The target was an SDR family NAD(P)-dependent oxidoreductase from Bacteroidota.

Target sequence: MKNVLVTGANKGIGFEVAKQLAELGYFVFLGCRDLKKGLEAVDSLKELDILNVEALKIDVSDLASVREAASVLTSKIEVLDVLINAGSLESR

Starting nanobody, numbered sequentially: QVQLQESGGGSVQAGGSLKLSCAASGRTSSINFMGWFRQAPGQDREFVATINRFGSTYYADSVKGRFTISRDNAKNTGYLQMNSLKPEDTAVYYCAASRSGGRRSSGAWDYWGQGTQVTVSS

In silico complex, binder last:
Amino acid sequence: MKNVLVTGANKGIGFEVAKQLAELGYFVFLGCRDLKKGLEAVDSLKELDILNVEALKIDVSDLASVREAASVLTSKIEVLDVLINAGSLESR
Amino acid sequence: QVQLQESGGGSVQAGGSLKLSCAASGRTSSINFMGWFRQAPGQDREFVATINRFGSTYYADSVKGRFTISRDNAKNTGYLQMNSLKPEDTAVYYCAASRSGGRRSSGAWDYWGQGTQVTVSS
């Protein structure tokens, strides 16, 4: 199974991209600077029978946040196959 | 390439508890989701619960608050703790595993166990 990170994915275009990639069979890390909003977005996907998603706290404008997210991903997966940076700009 | 074996089924009085186990063997590193389904006589196989490899869970409404799914990745074993059992929970319980998305539809799952009978008497 291929692993995808979509940043800025709790709403808007990023959320729709995350949803569609999960529907295609990718495991999607739903990246959001606010983990609570990320978890809420994951819950709404679970209500749609989309379970191959996981929230990840990441603020792409903050290098320390990016490094912490990379550390979390390294502990969970061997390979990140796709990175989509959809929108810290939309979420700010 | 993955084999699943359930255990822990049996008979219990209403209000009682049972814990089911599902031992996975073979190419277990490919398992992203483990799940439990159940089938009562004359009914379709019904989703019960799922857990992904990161520990995130999802439950059918009929079992929320009563059942807890868990997994031990080191032992390649999934568990279903069933509390406050009702006669309506009587069914054959199947362990399932998926290499991809853990959907509630039974057709989306790659590997299945043989099933274990759970009987809840009033």

All structures and effects on binding described here were computed, and none was measured.

The first mutant had threonine in place of Asn32, a CDR1 residue that rested against the target's Met1. Swapping it in was predicted to leave an about equally good binder. Threonine kept that contact and also reached the target's Phe27, apparently to little benefit, so the starting design remained the running best.

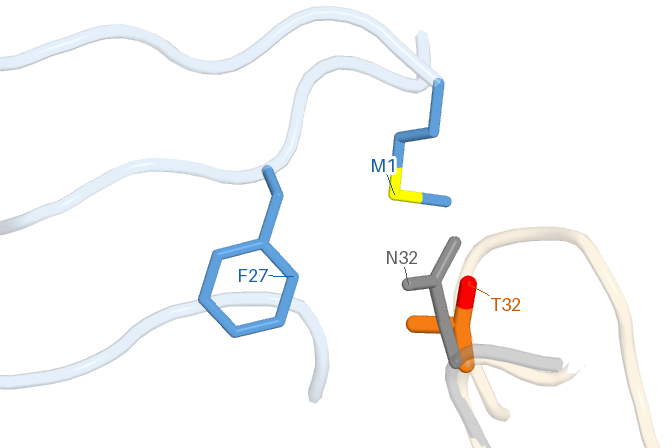
Threonine in place of Asn32 near the target's Met1 and Phe27, with the old side chain gray, the new one orange and target residues blue. These views use one predicted model apiece and draw its polar contacts as dashes; only those that persist from model to model count as bonds in the text.

The next mutant combined glutamine in place of Phe54 with threonine in place of Ser98. Phe54, in CDR2, lay against the target's Phe27, Phe29 and Lys76, while Ser98, in CDR3, made no consistent contact. With both substitutions, the binder plausibly bound worse in the model, and the pair was dropped. No reliable pose emerged. Losing aromatic packing may have hurt, but the two effects could not be separated.

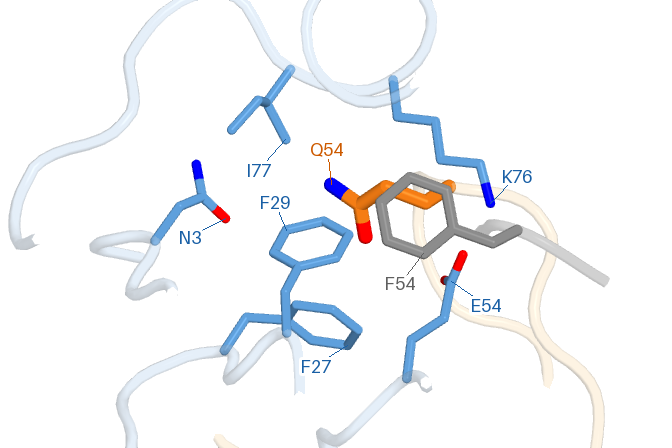
Glutamine in place of Phe54, with the target's Phe27, Phe29 and Lys76.

Glutamine in place of Phe54 was then paired with serine in place of the binder's Asn52, which hydrogen-bonded to the target's Glu54. Predicted binding went up, and this became the running best. Ser52 settled against the target's Phe27, while Gln54 lay on Phe27 and Phe29 and hydrogen-bonded to Asn3. The binder's Ser56 gained contact with Phe27 and a bond to the target's Val53 backbone, though Arg103 lost its bond to the target's Asp49 backbone. The smaller serine perhaps let CDR2 sit closer to the target's strands, but neither substitution was tested alone.

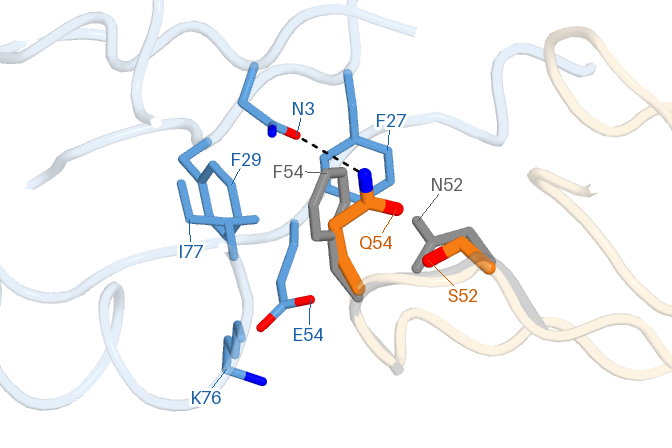
Glutamine in place of Phe54 and serine in place of Asn52, with the old binder laid onto the new pose near the target's Asn3, Phe27, Phe29 and Glu54.

Another mutant put asparagine in place of Ser52 and tyrosine in place of Gln54, changing both of those contacts with the target's Phe27. This variant was expected to be far less able to bind and was discarded. It could not be placed with confidence, possibly because the larger side chains undid the close fit of CDR2.

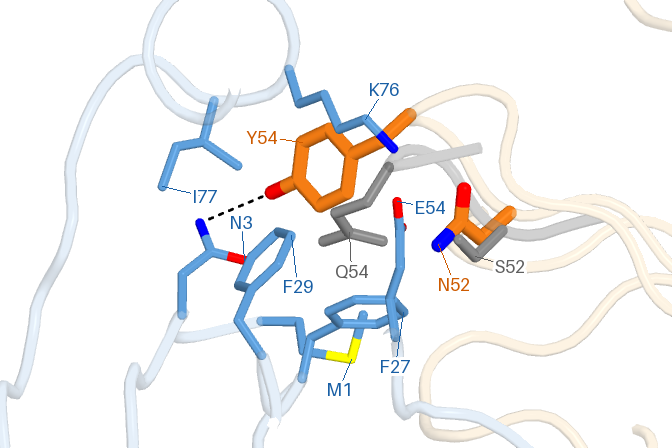
Tyrosine in place of Gln54 and asparagine in place of Ser52, with the target's Asn3, Phe27 and Phe29.

Isoleucine in place of Phe33 altered a CDR1 residue that leaned on the target's Leu51 and Asn52. The swap left a much weaker predicted binder and was not kept. Ile33 made no lasting contact, although the binder's Thr50 now met Leu51 and Arg103 regained its bond to the Asp49 backbone. Isoleucine is hydrophobic too, but it probably lacked the ring's reach and flat surface.

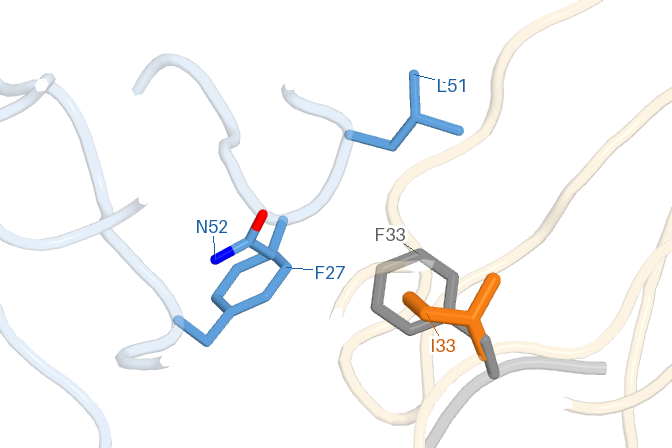
Isoleucine in place of Phe33, with the target's Phe27, Leu51 and Asn52.

Lysine in place of Gln54 replaced the side chain that bonded to the target's Asn3 and lay across Phe27 and Phe29. With lysine there, modelled binding was far worse, and glutamine stayed. No dependable pose was found. A positive charge may have been unwelcome beside those rings and the target's Lys76, and lysine cannot both donate and accept hydrogen bonds as an amide can.

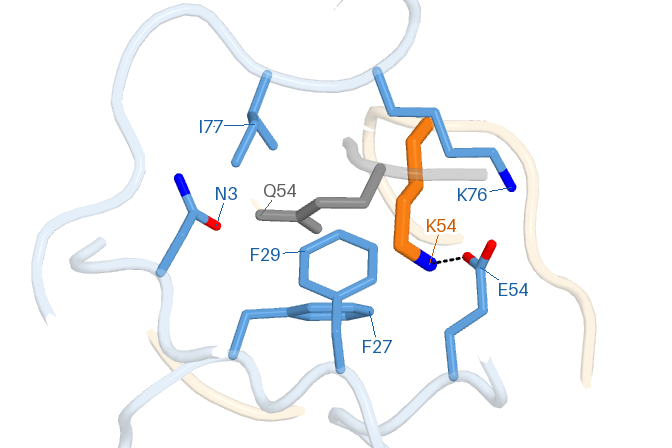
Lysine in place of Gln54, with the target's Asn3, Phe27, Phe29 and Lys76.

In CDR3, tyrosine in place of Arg104 changed a residue that held the target's Asp49 through a salt bridge, packing and a backbone hydrogen bond, and also bonded to the Glu47 backbone. Predicted binding fell sharply, so arginine was retained. The mutant had no well-defined pose, which suggested that the charge pair helped anchor the loop.

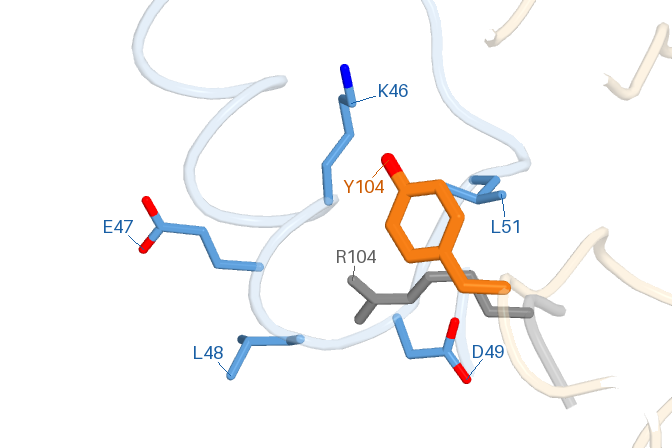
Tyrosine in place of Arg104, with the target's Lys46, Glu47 and Asp49.

Valine in place of Gly101 added a side chain where CDR3 only grazed the target's Met1 and Asn52. This variant was predicted to be better able to bind and became the running best. Valine nestled against the target's Gly25 and Asn52, the binder's Phe33 gained contact with Met1, and Arg103 recovered its bond to the Asp49 backbone. The small hydrophobic group probably filled a gap and may have steadied the loop.

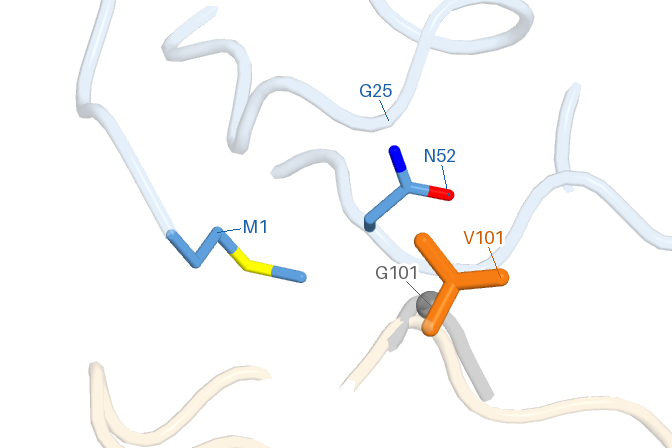
Valine in place of Gly101, with the target's Met1, Gly25 and Asn52.

Threonine in place of Ser56 added a methyl group to a CDR2 residue that touched the target's Phe27 and hydrogen-bonded to Lys46 and the Val53 backbone. The swap gave a weaker computed binder and was set aside. Threonine still touched Phe27 but traded those bonds for one to the target's Glu54. The methyl likely turned the hydroxyl away from more useful partners.

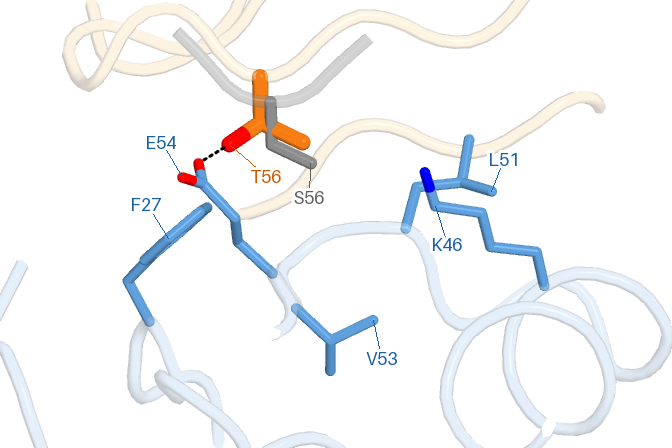
Threonine in place of Ser56, with the target's Phe27, Lys46, Val53 and Glu54.

Leucine in place of Ser52 came together with threonine in place of Gln54. Both old residues touched the target's Phe27, and Gln54 also reached Asn3, Phe29 and now Ile77. With this pair, the binder plausibly bound far worse in the model, and neither was carried forward. The pose was uncertain. Leucine may have crowded Phe27, or threonine may have been too short to reach Asn3.

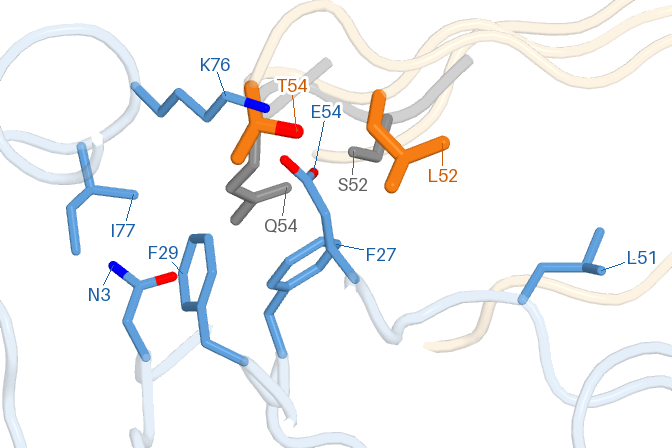
Threonine in place of Gln54 and leucine in place of Ser52, with the target's Asn3, Phe27, Phe29 and Ile77.

Histidine in place of Arg104 returned to the residue that paired with the target's Asp49 and, by this stage, bonded to the backbones of Lys46 and Glu47. Predicted binding went down, and the running best stood. Histidine kept the packing and backbone bond with Asp49 and touched Leu51, but lost the salt bridge and the bonds to Lys46 and Glu47. The binder's Val101 also slipped off Gly25. Like tyrosine, the mostly neutral histidine seemed a poor stand-in for a long, positive side chain.

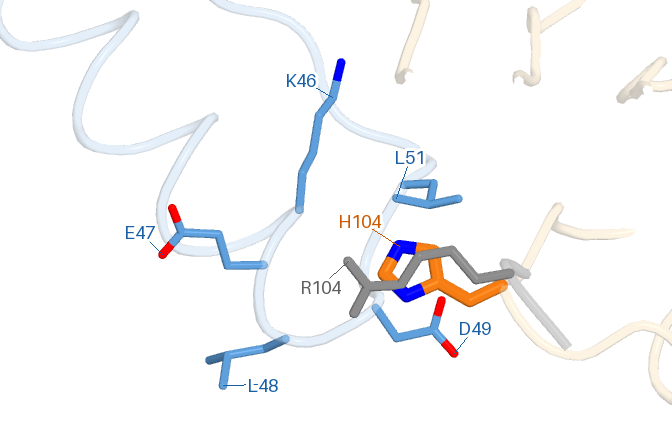
Histidine in place of Arg104, with the target's Lys46, Glu47, Asp49 and Leu51.

Isoleucine in place of Tyr58 changed a CDR2 residue lying against the target's Lys46 and Leu51. The variant was expected to be much less able to bind and was dropped. Isoleucine kept both contacts, but the binder's Ser56 and Thr57 lost their bonds to Val53 and Lys46 respectively. Phe33 shifted from the target's Met1 to Phe27, and Gly102 formed a backbone bond with Leu51. A purely nonpolar side chain here may have unsettled the neighboring hydrogen bonds.

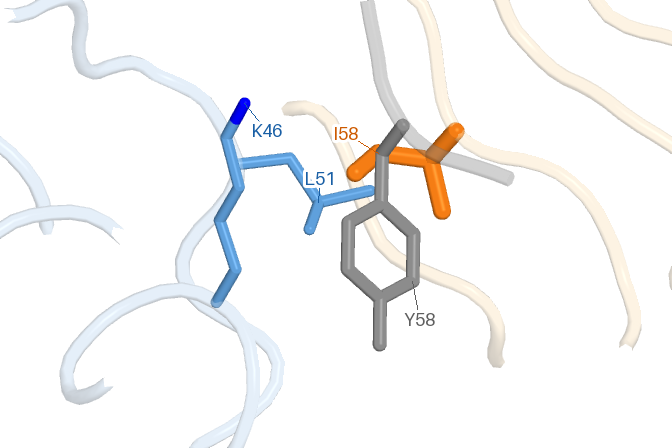
Isoleucine in place of Tyr58, with the target's Lys46 and Leu51.

Threonine in place of Tyr58 was combined with glycine in place of Ser100, a CDR3 residue that merely brushed the target's Met1. Swapping in the pair gave a stronger predicted binder and a new running best. Thr58 kept the contact with the target's Leu51 and hydrogen-bonded to Lys46, while Gly100 remained marginal and Arg104 lost its bond to Glu47. Threonine resembles isoleucine in its branching but carries a hydroxyl, which may have suited this mixed surface. Glycine could also have helped by relaxing CDR3, so the credit could not be assigned.

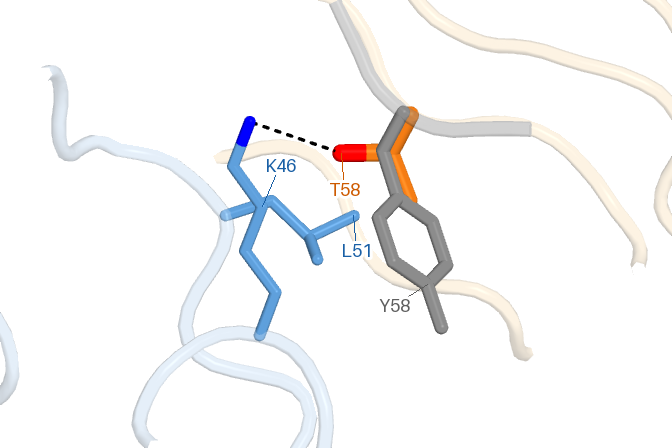
Threonine in place of Tyr58, with the target's Lys46 and Leu51.

Threonine in place of Ser98, which still had no regular contact with the target, was then tried alone. With it, the binder plausibly bound better in the model, and it joined the running best. Thr98 made no regular contact either, so the contacts did not explain the gain. The result hinted that the earlier loss with this substitution came from Gln54 alongside the binder's Asn52, although the background had since changed.

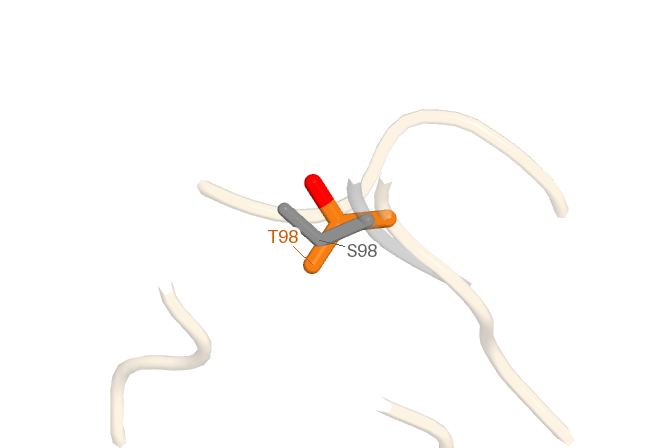
Threonine in place of Ser98, with no target residue close enough to be drawn.

Tryptophan in place of Ser52 was paired with tryptophan in place of Arg53. The serine sat against the target's Phe27, and the arginine only skimmed Lys76. Predicted binding dropped steeply, and the pair was discarded. Trp52 covered the target's Phe27, Phe29 and Ile77, while Trp53 found no stable partner. The binder's Gln54 left Asn3 and Phe27 for Lys76, Phe33 moved from Leu51 to Phe27, and Arg104 picked up Leu51. Added bulk, most likely at position 52, appeared to displace better contacts.

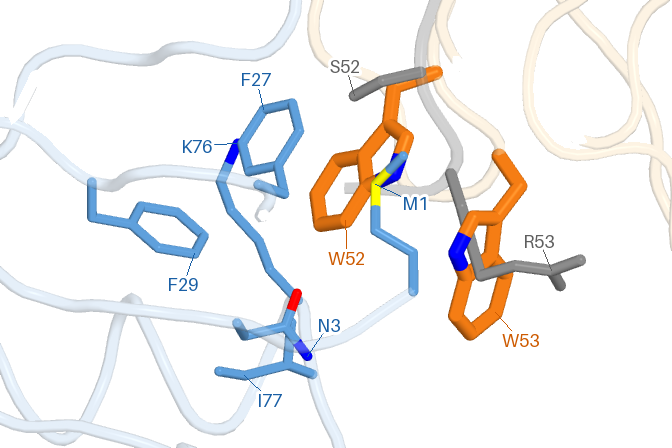
Tryptophan in place of both Ser52 and Arg53, with the target's Asn3, Phe27, Phe29, Lys76 and Ile77.

Glutamate in place of Ser52 introduced a charge where serine met the target's Phe27. This variant was predicted to be far less able to bind, and serine stayed. Glutamate still touched Phe27, but the binder's Gln54 came off Phe27 and Phe29 and met Lys76. A longer, charged group probably fitted poorly against the ring and pushed its neighbor aside.

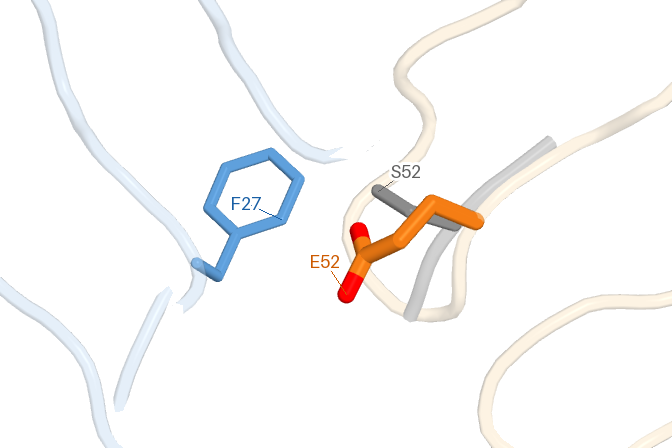
Glutamate in place of Ser52, with the target's Phe27.

The best design overall carried the substitutions to Ser52, Gln54, Thr58, Thr98, Gly100 and Val101. It was predicted to bind far better than the starting nanobody, with a confidently modelled interface.

Final sequence: QVQLQESGGGSVQAGGSLKLSCAASGRTSSINFMGWFRQAPGQDREFVATISRQGSTTYADSVKGRFTISRDNAKNTGYLQMNSLKPEDTAVYYCAATRGVGRRSSGAWDYWGQGTQVTVSS

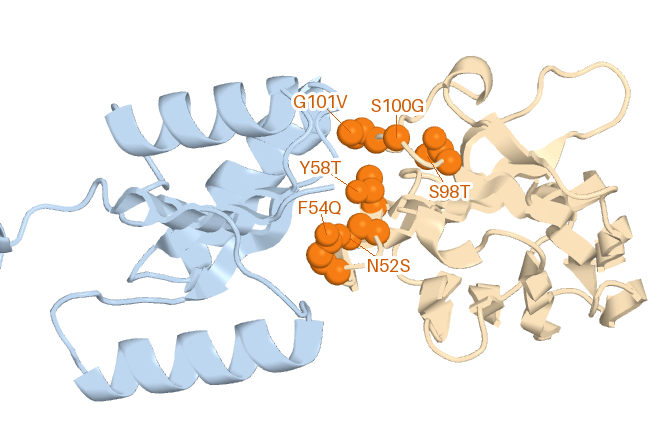
The whole final complex, with the target pale blue, the binder pale orange and the side chains that differ from the start as orange spheres.

The predictions favored compact, polar CDR2 side chains against the target's strands. These were a small serine at binder position 52 against Phe27, and a neutral glutamine at 54 lying over Phe27, Phe29 and Ile77 while bonding to Asn3. Ser56, the Thr57 backbone and Thr58 supplied hydrogen bonds to the target's Lys46, with Ser56 also holding the Val53 backbone. Hydrophobic packing was favored from an aromatic ring at 33, against the target's Met1, Leu51 and Asn52, and from valine at 101, also against Asn52. The target's Asp49 was held by Arg103 and Arg104, with a long, positive side chain preferred at 104. Thr98 was favored for reasons the contacts did not reveal.

The predictions disfavored bulk or negative charge at 52, lysine at 54, threonine at 56, isoleucine at 33 or 58, and neutral rings at 104. Above all, they disfavored disturbing the CDR2 hydrogen bonds or the salt bridge to Asp49, even when new packing appeared elsewhere.